Side-chain replacements in an antibody against a Burkholderiales DUF2635 protein

The starting design is an antibody Fv whose heavy chain (HC) and light chain (LC) sit against a helical stretch and nearby loops of a DUF2635 domain-containing protein from Burkholderiales. Every structure here is computed, and every gain, loss or tie is an estimate rather than a measurement.

Target: MKIKPAPGLKVRDPVTKQFIGDEHEADERDLYWHCRLRDGDVVPADSQEEPVDPVTSRNSGAKA

Starting design: VH: QVQLVQSGPEVKKPGASVKVSCKASGYTFTSGFISWVRQAPGQGLEWLGWIDPSNGETNYAQKFQGRVTMTTDTSTSTASMELRSLRSDDTAVYYCARMDHGSARGEGEDNKFGLDPWGQGTLVTVSS VL: DIQMTQSPVSLSASVGDRVTITCRASQSIYKHLNWYQQKPGRAPKLLIYYASNLQTGGPSRFSGRGSETEFSLTISSLQPEDFATYYCQQNYDILSTFGQGTKLEIK

Predicted structure:
Amino acid sequence: MKIKPAPGLKVRDPVTKQFIGDEHEADERDLYWHCRLRDGDVVPADSQEEPVDPVTSRNSGAKA
Amino acid sequence: QVQLVQSGPEVKKPGASVKVSCKASGYTFTSGFISWVRQAPGQGLEWLGWIDPSNGETNYAQKFQGRVTMTTDTSTSTASMELRSLRSDDTAVYYCARMDHGSARGEGEDNKFGLDPWGQGTLVTVSS
Amino acid sequence: DIQMTQSPVSLSASVGDRVTITCRASQSIYKHLNWYQQKPGRAPKLLIYYASNLQTGGPSRFSGRGSETEFSLTISSLQPEDFATYYCQQNYDILSTFGQGTKLEIK
């Protein structure tokens, strides 16, 4: 599956230790990335950008 | 303290169903998954599946697909596992356990997917 | 499914010995490997997570190592209370699996 950080967030790949881009390929069976989708830290790469909600943006993912 | 308290022992006949419940306390119930694991007498641990209480998503081990149903009730912080069409080799202690889903924030914690804590276990005996 | 194979199946050792238990995955699981200790008649207890992190409250004589497909659990100086069965578990995959267990007996 292709994923990207939620708007306004930077997210690291725990394997490479690098920030992911807007077309990051993740295995659909990968539990780590499944949980990042569950928590709203990442979204599907083809999702449309939603209006930024400071609460939603603040509650998602690691920030640099 | 985080606790998982399971329902009492069950004795069933082959072909019946059993439902084991698991009541959680001491944490936000929807913040982690509930995994179910069984252990037949003298045997190792066998993973059955997990449920996400926040949205009801389930993932079952292939061996149990079609025979197991996991549910949650967020108003009572209770997870349940139902196993249908019981056979004698389903005799086991059934455990629920909380699965931390990690975090994109914080050191070490961002990769924690351990089962902690475990319930006390529920003996299910299937015999004629 | 990802197969987890533990070695040895059982082990006898003396108090004070250094013991090592291994766990092999059928494919890379990076570091998504946990270790559990189970004493007779009790639920398993999380001991090590993410290959090498000791769970809070765990004795410092326990350590975990490894990545990809090969992992080990080491007890630096075996104590009488370490009599138990030890299980590895991968949780890289959404569908988790356990190793078959290693029974540790104290002489």

Numbering is sequential along each chain, and residues without HC or LC belong to the target. The heavy-chain loops cover helical Leu31, Tyr32, His34, Cys35, Arg36, Arg38 and Asp39. The light chain holds Arg29 through Leu31 with CDR-L3 and reaches Val15 with CDR-L1. Each trial modifies the current lead, initially this design.

HC Ala104, in CDR-H3, rests against Asp41. Does HC Ala104 to Ser bind at least as well as the current lead? Yes, it is predicted to match it, and the lead stays. The hydroxyl forms a hydrogen bond with Asp41, perhaps worth little because water can do the same.

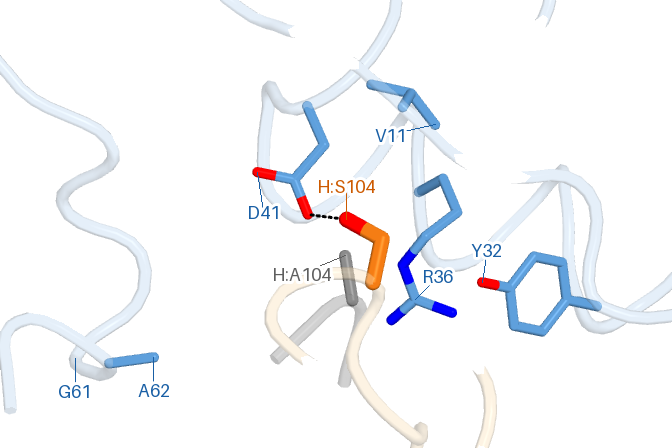
HC Ala104 to Ser near Asp41, with the old side chain gray, the new one orange and target residues blue. In every panel, a dashed line is a polar contact in that particular model; the description keeps to bonds found in a majority of the models.

HC Ser103 grazes Tyr32 and Arg36, while LC Tyr92 lies against Asp30 and bonds backbone to backbone with Leu31. Is binding gained or reduced with HC Ser103 to Gly and LC Tyr92 to Ile? Sharply reduced, in the prediction. No reliable pose emerges, so contacts cannot explain the loss or assign blame.

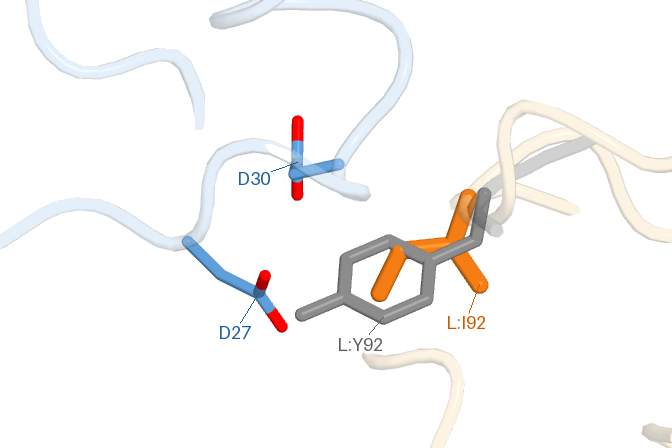
LC Tyr92 to Ile, with Asp27 and Asp30.

Is LC Tyr92 to Asn, removing the ring beside Asp30, deleterious? Yes, predicted binding is weaker. The backbone bond to Leu31 survives, but the Asp30 contact goes, and LC Asp93 and LC Leu95 no longer pack against Arg29. A short, neutral side chain probably offers too little here.

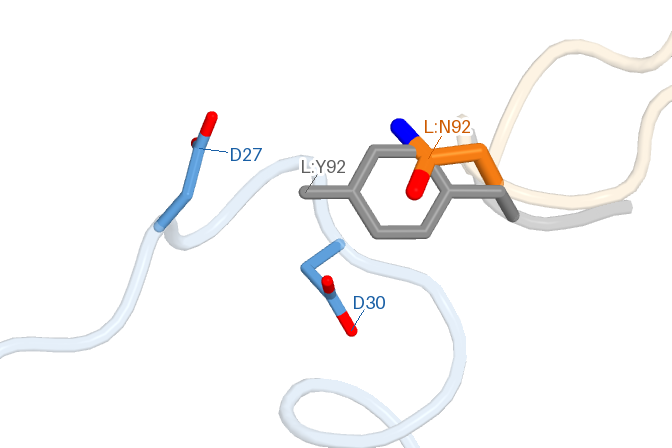
LC Tyr92 to Asn, with Asp27 and Asp30.

Is LC Tyr92 to Lys, at the same spot beside Asp30, better, worse or a tie? Better, as modelled, and it becomes the current lead. Lysine keeps the backbone bond and forms a salt bridge with Asp30. Its reach and positive charge likely suit the carboxylate better than tyrosine or asparagine does.

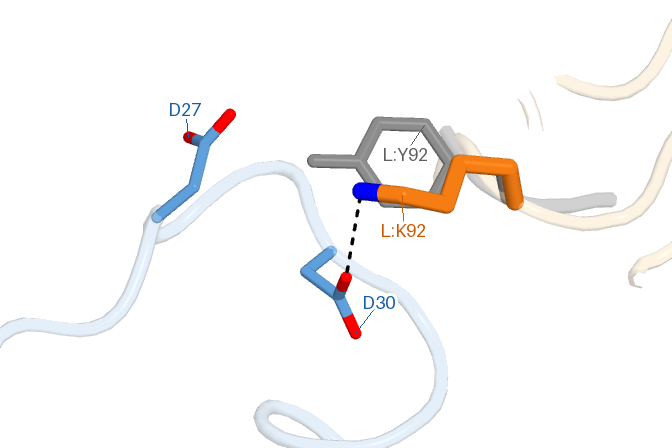
LC Tyr92 to Lys, with Asp27 and Asp30.

HC Phe33, in CDR-H1, presses on Cys35 and Arg38. Can HC Phe33 to Trp equal the current lead? No, it is predicted to fall far short. The indole contacts Leu31, His34 and Cys35, and both it and HC His101 are out of contact with Arg38. HC Arg105 gains a salt bridge to Asp41, but the larger ring seems to cost more by disturbing the hold on Arg38.

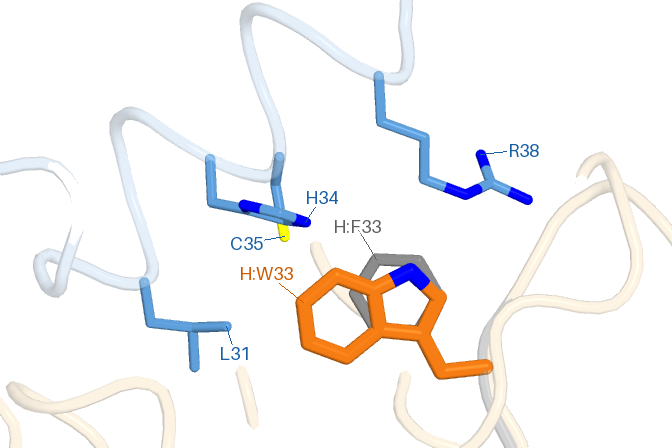
HC Phe33 to Trp, with Leu31, His34, Cys35 and Arg38, the old binder overlaid on the new pose.

HC Phe113, in CDR-H3, lies on Leu31, Tyr32 and Cys35, and LC Tyr30 on Val15. Do HC Phe113 to Gly and LC Tyr30 to Phe raise or lower binding? Neither, by the estimate, so the lead stands. Glycine makes no lasting contact, and LC Asn91 leaves Leu31. However, LC Phe30 touches both Pro14 and Val15, and HC Arg105 pairs with Asp41, so gains may offset losses.

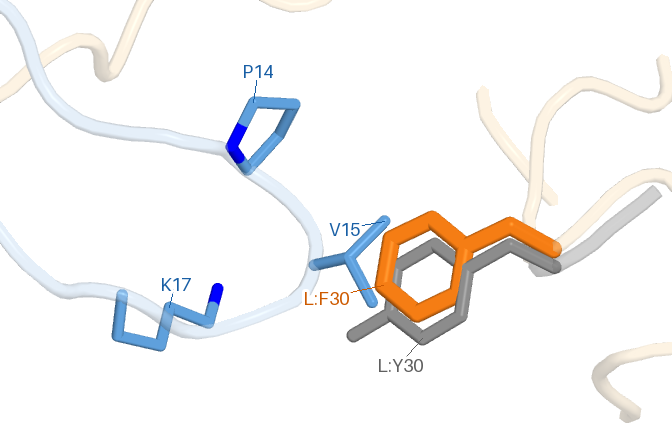
LC Tyr30 to Phe, with Pro14, Val15 and Lys17.

HC Asp52, in CDR-H2, forms a salt bridge with Arg38. LC Ile94 nestles among Arg29, Leu31 and His34, with a backbone bond to Arg29. Are HC Asp52 to Tyr and LC Ile94 to Trp harmful together? Yes, severely so in the model, which finds no dependable pose. Lost charge pairing or crowding could be responsible, but this trial cannot separate them.

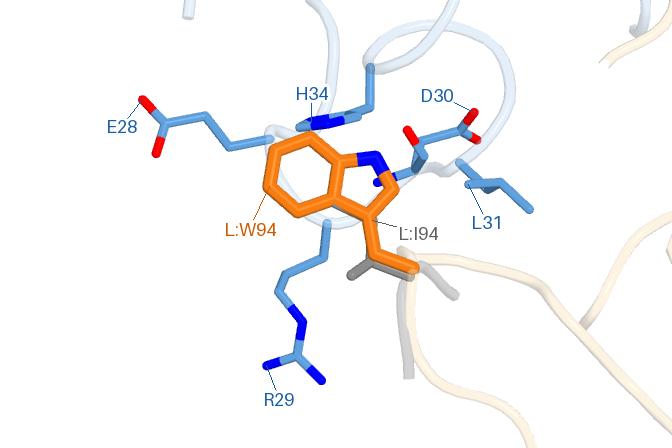
LC Ile94 to Trp, with Arg29, Leu31 and His34, the variant overlaid on the earlier design's pose.

HC Phe113 covers Leu31, Tyr32 and Cys35, while LC Tyr50, in CDR-L2, just brushes Pro14. How would you rate HC Phe113 to Leu with LC Tyr50 to Phe? A predicted tie, leaving the lead in place. Leucine keeps Leu31 and Tyr32, and LC Phe50 settles on Pro14. That added packing may balance the lost Cys35 contact, the broken LC Lys92 salt bridge and reduced packing on Arg38.

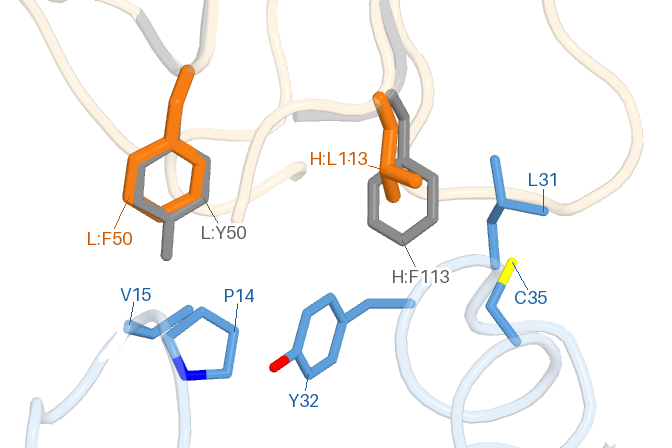
HC Phe113 to Leu and LC Tyr50 to Phe, with Pro14, Leu31, Tyr32 and Cys35, the old binder overlaid on the new pose.

HC Gly106 skims Lys10, Arg12 and Phe19, and LC Leu95 leans on Arg29. Do HC Gly106 to Leu and LC Leu95 to Ile measure up to the current lead? Yes, they are expected to match it, without displacing it. HC Leu106 finds no stable partner and LC Ile95 only grazes Arg29, suggesting that both positions are peripheral.

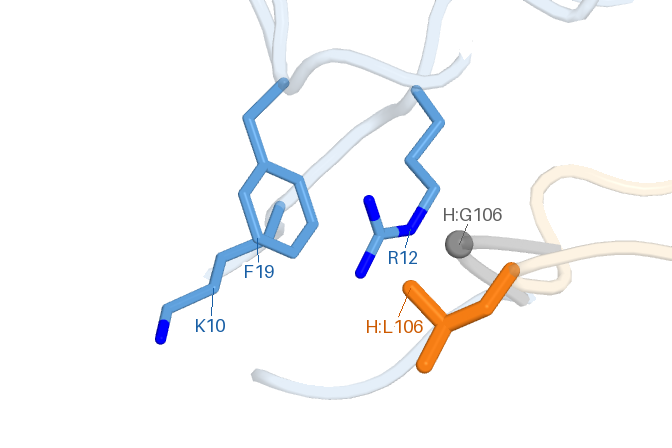
HC Gly106 to Leu, with Lys10, Arg12 and Phe19.

HC His101, in CDR-H3, packs against Cys35, Arg38 and Asp39, and hydrogen bonds to the last two and, through a backbone bond, to Arg36. LC Tyr30 rests on Val15. Is binding gained or reduced with HC His101 to Asp and LC Tyr30 to Ser? Gained, by prediction, and both enter the current lead. The pose shifts: HC Asp101 keeps the Arg36 bond, HC Arg105 pairs with Asp41, and LC Ser30 hardly reaches Val15. HC Gly102 loses its Arg36 bond and HC Phe113 its Cys35 contact. The nearby arginines may favor an acid despite repulsion from Asp39, but neither replacement is isolated.

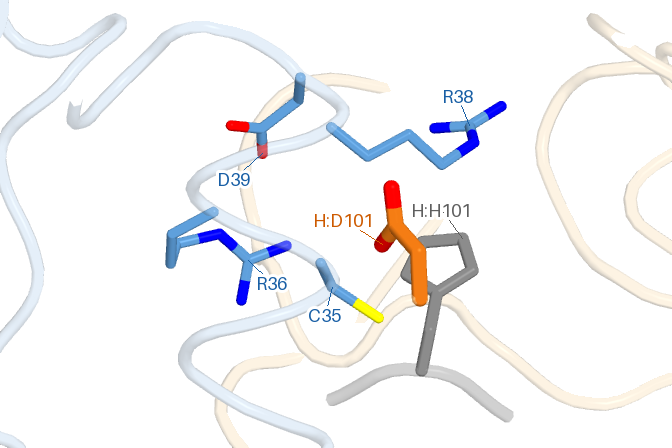
HC His101 to Asp, with Cys35, Arg36, Arg38 and Asp39.

HC Phe33 touches Cys35 and Arg38, and HC Asp52 pairs with Arg38. Are HC Phe33 to Leu and HC Asp52 to Phe deleterious? Yes, computed binding drops. In a shifted pose, leucine scarcely reaches Cys35, while HC Phe52 lies on His34, Cys35 and Arg38. That packing, and a new salt bridge from HC Asp101 to Arg36, apparently cannot make up for the original ring and charge.

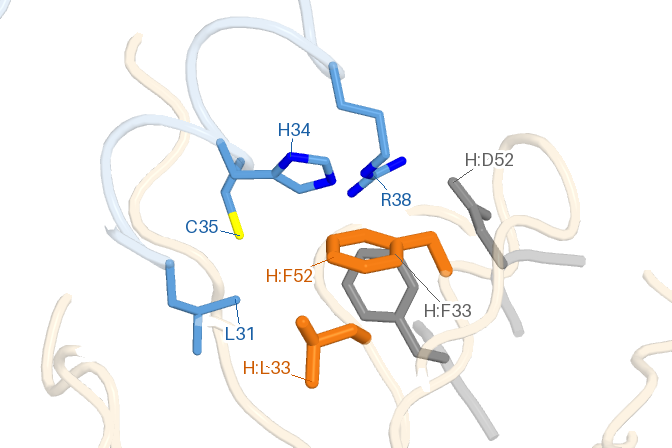
HC Asp52 to Phe and HC Phe33 to Leu, with His34, Cys35 and Arg38.

Neither HC Gly106 nor LC His32, in CDR-L1, holds a steady contact in the current lead. Is HC Gly106 to Ser with LC His32 to Phe better, worse or a tie? Better, the model says, and both are carried forward. LC Phe32 packs against Pro14 and Tyr32, LC Tyr50 bonds to the Pro14 backbone, and HC Phe113 regains Cys35, though HC Trp50 leaves His34. Since HC Ser106 stays unengaged, the new hydrophobic packing is the likelier cause, although it is not tested alone.

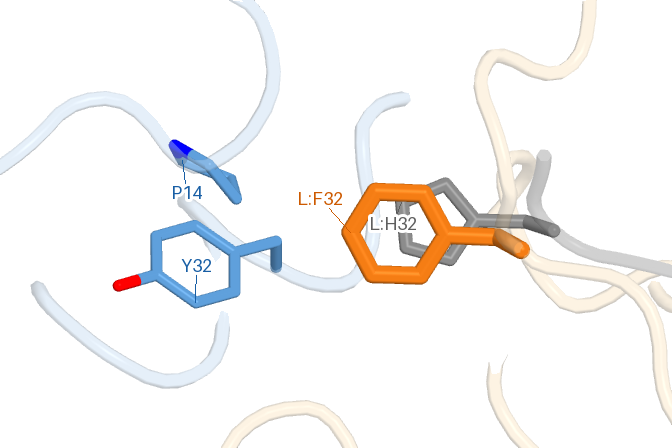
LC His32 to Phe, with Pro14 and Tyr32.

HC Phe33 sits on Cys35 and Arg38, and HC Asp101, close to Asp39, now has a salt bridge to Arg38 besides its Arg36 bond. Do HC Phe33 to Leu and HC Asp101 to His keep pace with the current lead? No, they fall short in the prediction. Histidine touches Cys35 and bonds to Arg36 and Asp39 but gives up the salt bridge. Leucine again barely reaches Cys35, and LC Ile94 slips off Leu31. A looser hold on Arg38, from either replacement or both, is a plausible cause.

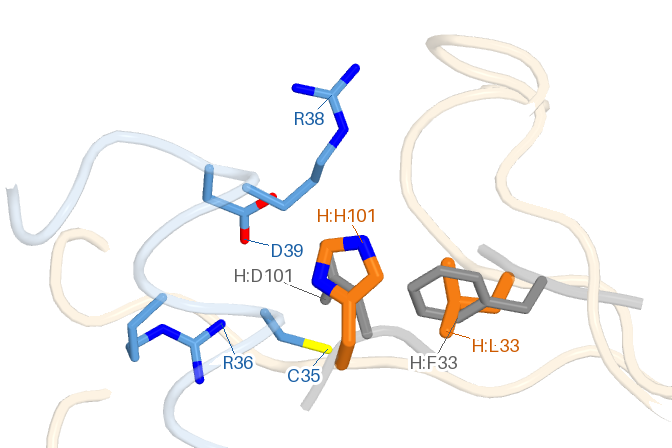
HC Asp101 to His and HC Phe33 to Leu, with Cys35, Arg36, Arg38 and Asp39.

HC Arg105 pairs with Asp41, and HC Phe113 covers Leu31, Tyr32 and Cys35. Does binding rise or fall with HC Arg105 to Lys and HC Phe113 to Tyr? It is predicted to fall steeply. Lysine loses Asp41, while tyrosine keeps the packing and adds a hydrogen bond to Arg36. The missing salt bridge may matter, or the hydroxyl may be costly to bury; the pair leaves this open.

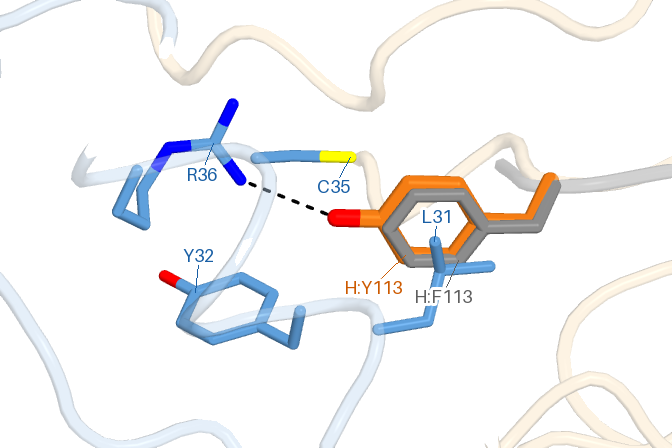
HC Phe113 to Tyr, with Leu31, Tyr32, Cys35 and Arg36, the old binder overlaid on the new pose.

LC Ser30 brushes Val15, and LC Asn91 packs against Leu31. Do LC Ser30 to Tyr and LC Asn91 to Ser harm binding? No, the computed effect is neutral, and the lead is kept. Tyrosine restores packing on Val15 and HC Trp50 returns to His34, while serine barely meets Leu31 and LC Tyr50 loses its Pro14 bond. These changes may simply cancel.

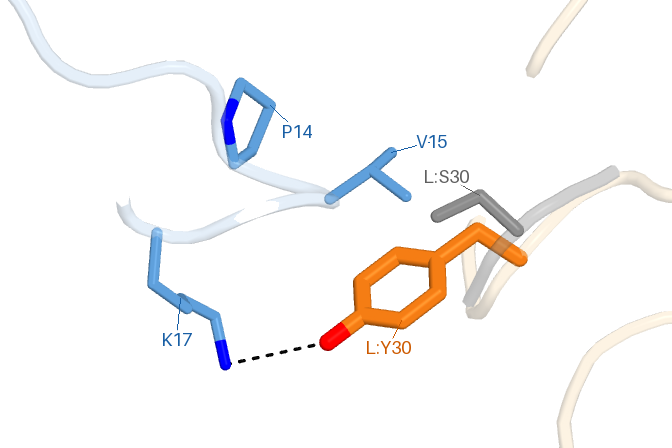
LC Ser30 to Tyr, with Pro14, Val15 and Lys17.

The best design overall carries HC His101 to Asp, HC Gly106 to Ser, LC Tyr30 to Ser, LC His32 to Phe and LC Tyr92 to Lys. It is predicted to bind far better than the start, with moderate confidence in the modelled interface.

Final design: VH: QVQLVQSGPEVKKPGASVKVSCKASGYTFTSGFISWVRQAPGQGLEWLGWIDPSNGETNYAQKFQGRVTMTTDTSTSTASMELRSLRSDDTAVYYCARMDDGSARSEGEDNKFGLDPWGQGTLVTVSS VL: DIQMTQSPVSLSASVGDRVTITCRASQSISKFLNWYQQKPGRAPKLLIYYASNLQTGGPSRFSGRGSETEFSLTISSLQPEDFATYYCQQNKDILSTFGQGTKLEIK

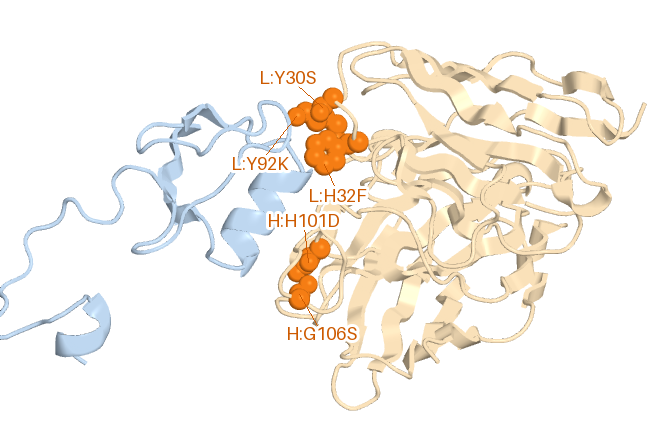
The final complex, with the target pale blue, the binder pale orange and side chains that differ from the start as orange spheres.

What does this target want from a binder? The predictions favor complementary charges around a hydrophobic center. The clearest case is LC Lys92 opposite Asp30. The best design also sets HC Asp52 and HC Asp101 against Arg38, LC Asp93 against Arg29 and HC Arg105 against Asp41, though none is tested singly. Between them, the predictions favor phenylalanine at HC position 33 on Cys35 and Arg38, and probably at LC position 32 on Pro14 and Tyr32. LC Ile94 and HC Phe113 cover Leu31, although smaller residues at HC position 113 tie when paired with other replacements.

The predictions argue against tryptophan at HC position 33 and asparagine at LC position 92. From paired trials only, they also disfavor leucine at HC position 33, aromatics at HC position 52, and the combinations of HC Lys105 with HC Tyr113 and HC Gly103 with LC Ile92. HC positions 104 and 106 and LC position 30 appear tolerant, and an extra hydrogen bond alone need not improve predicted binding.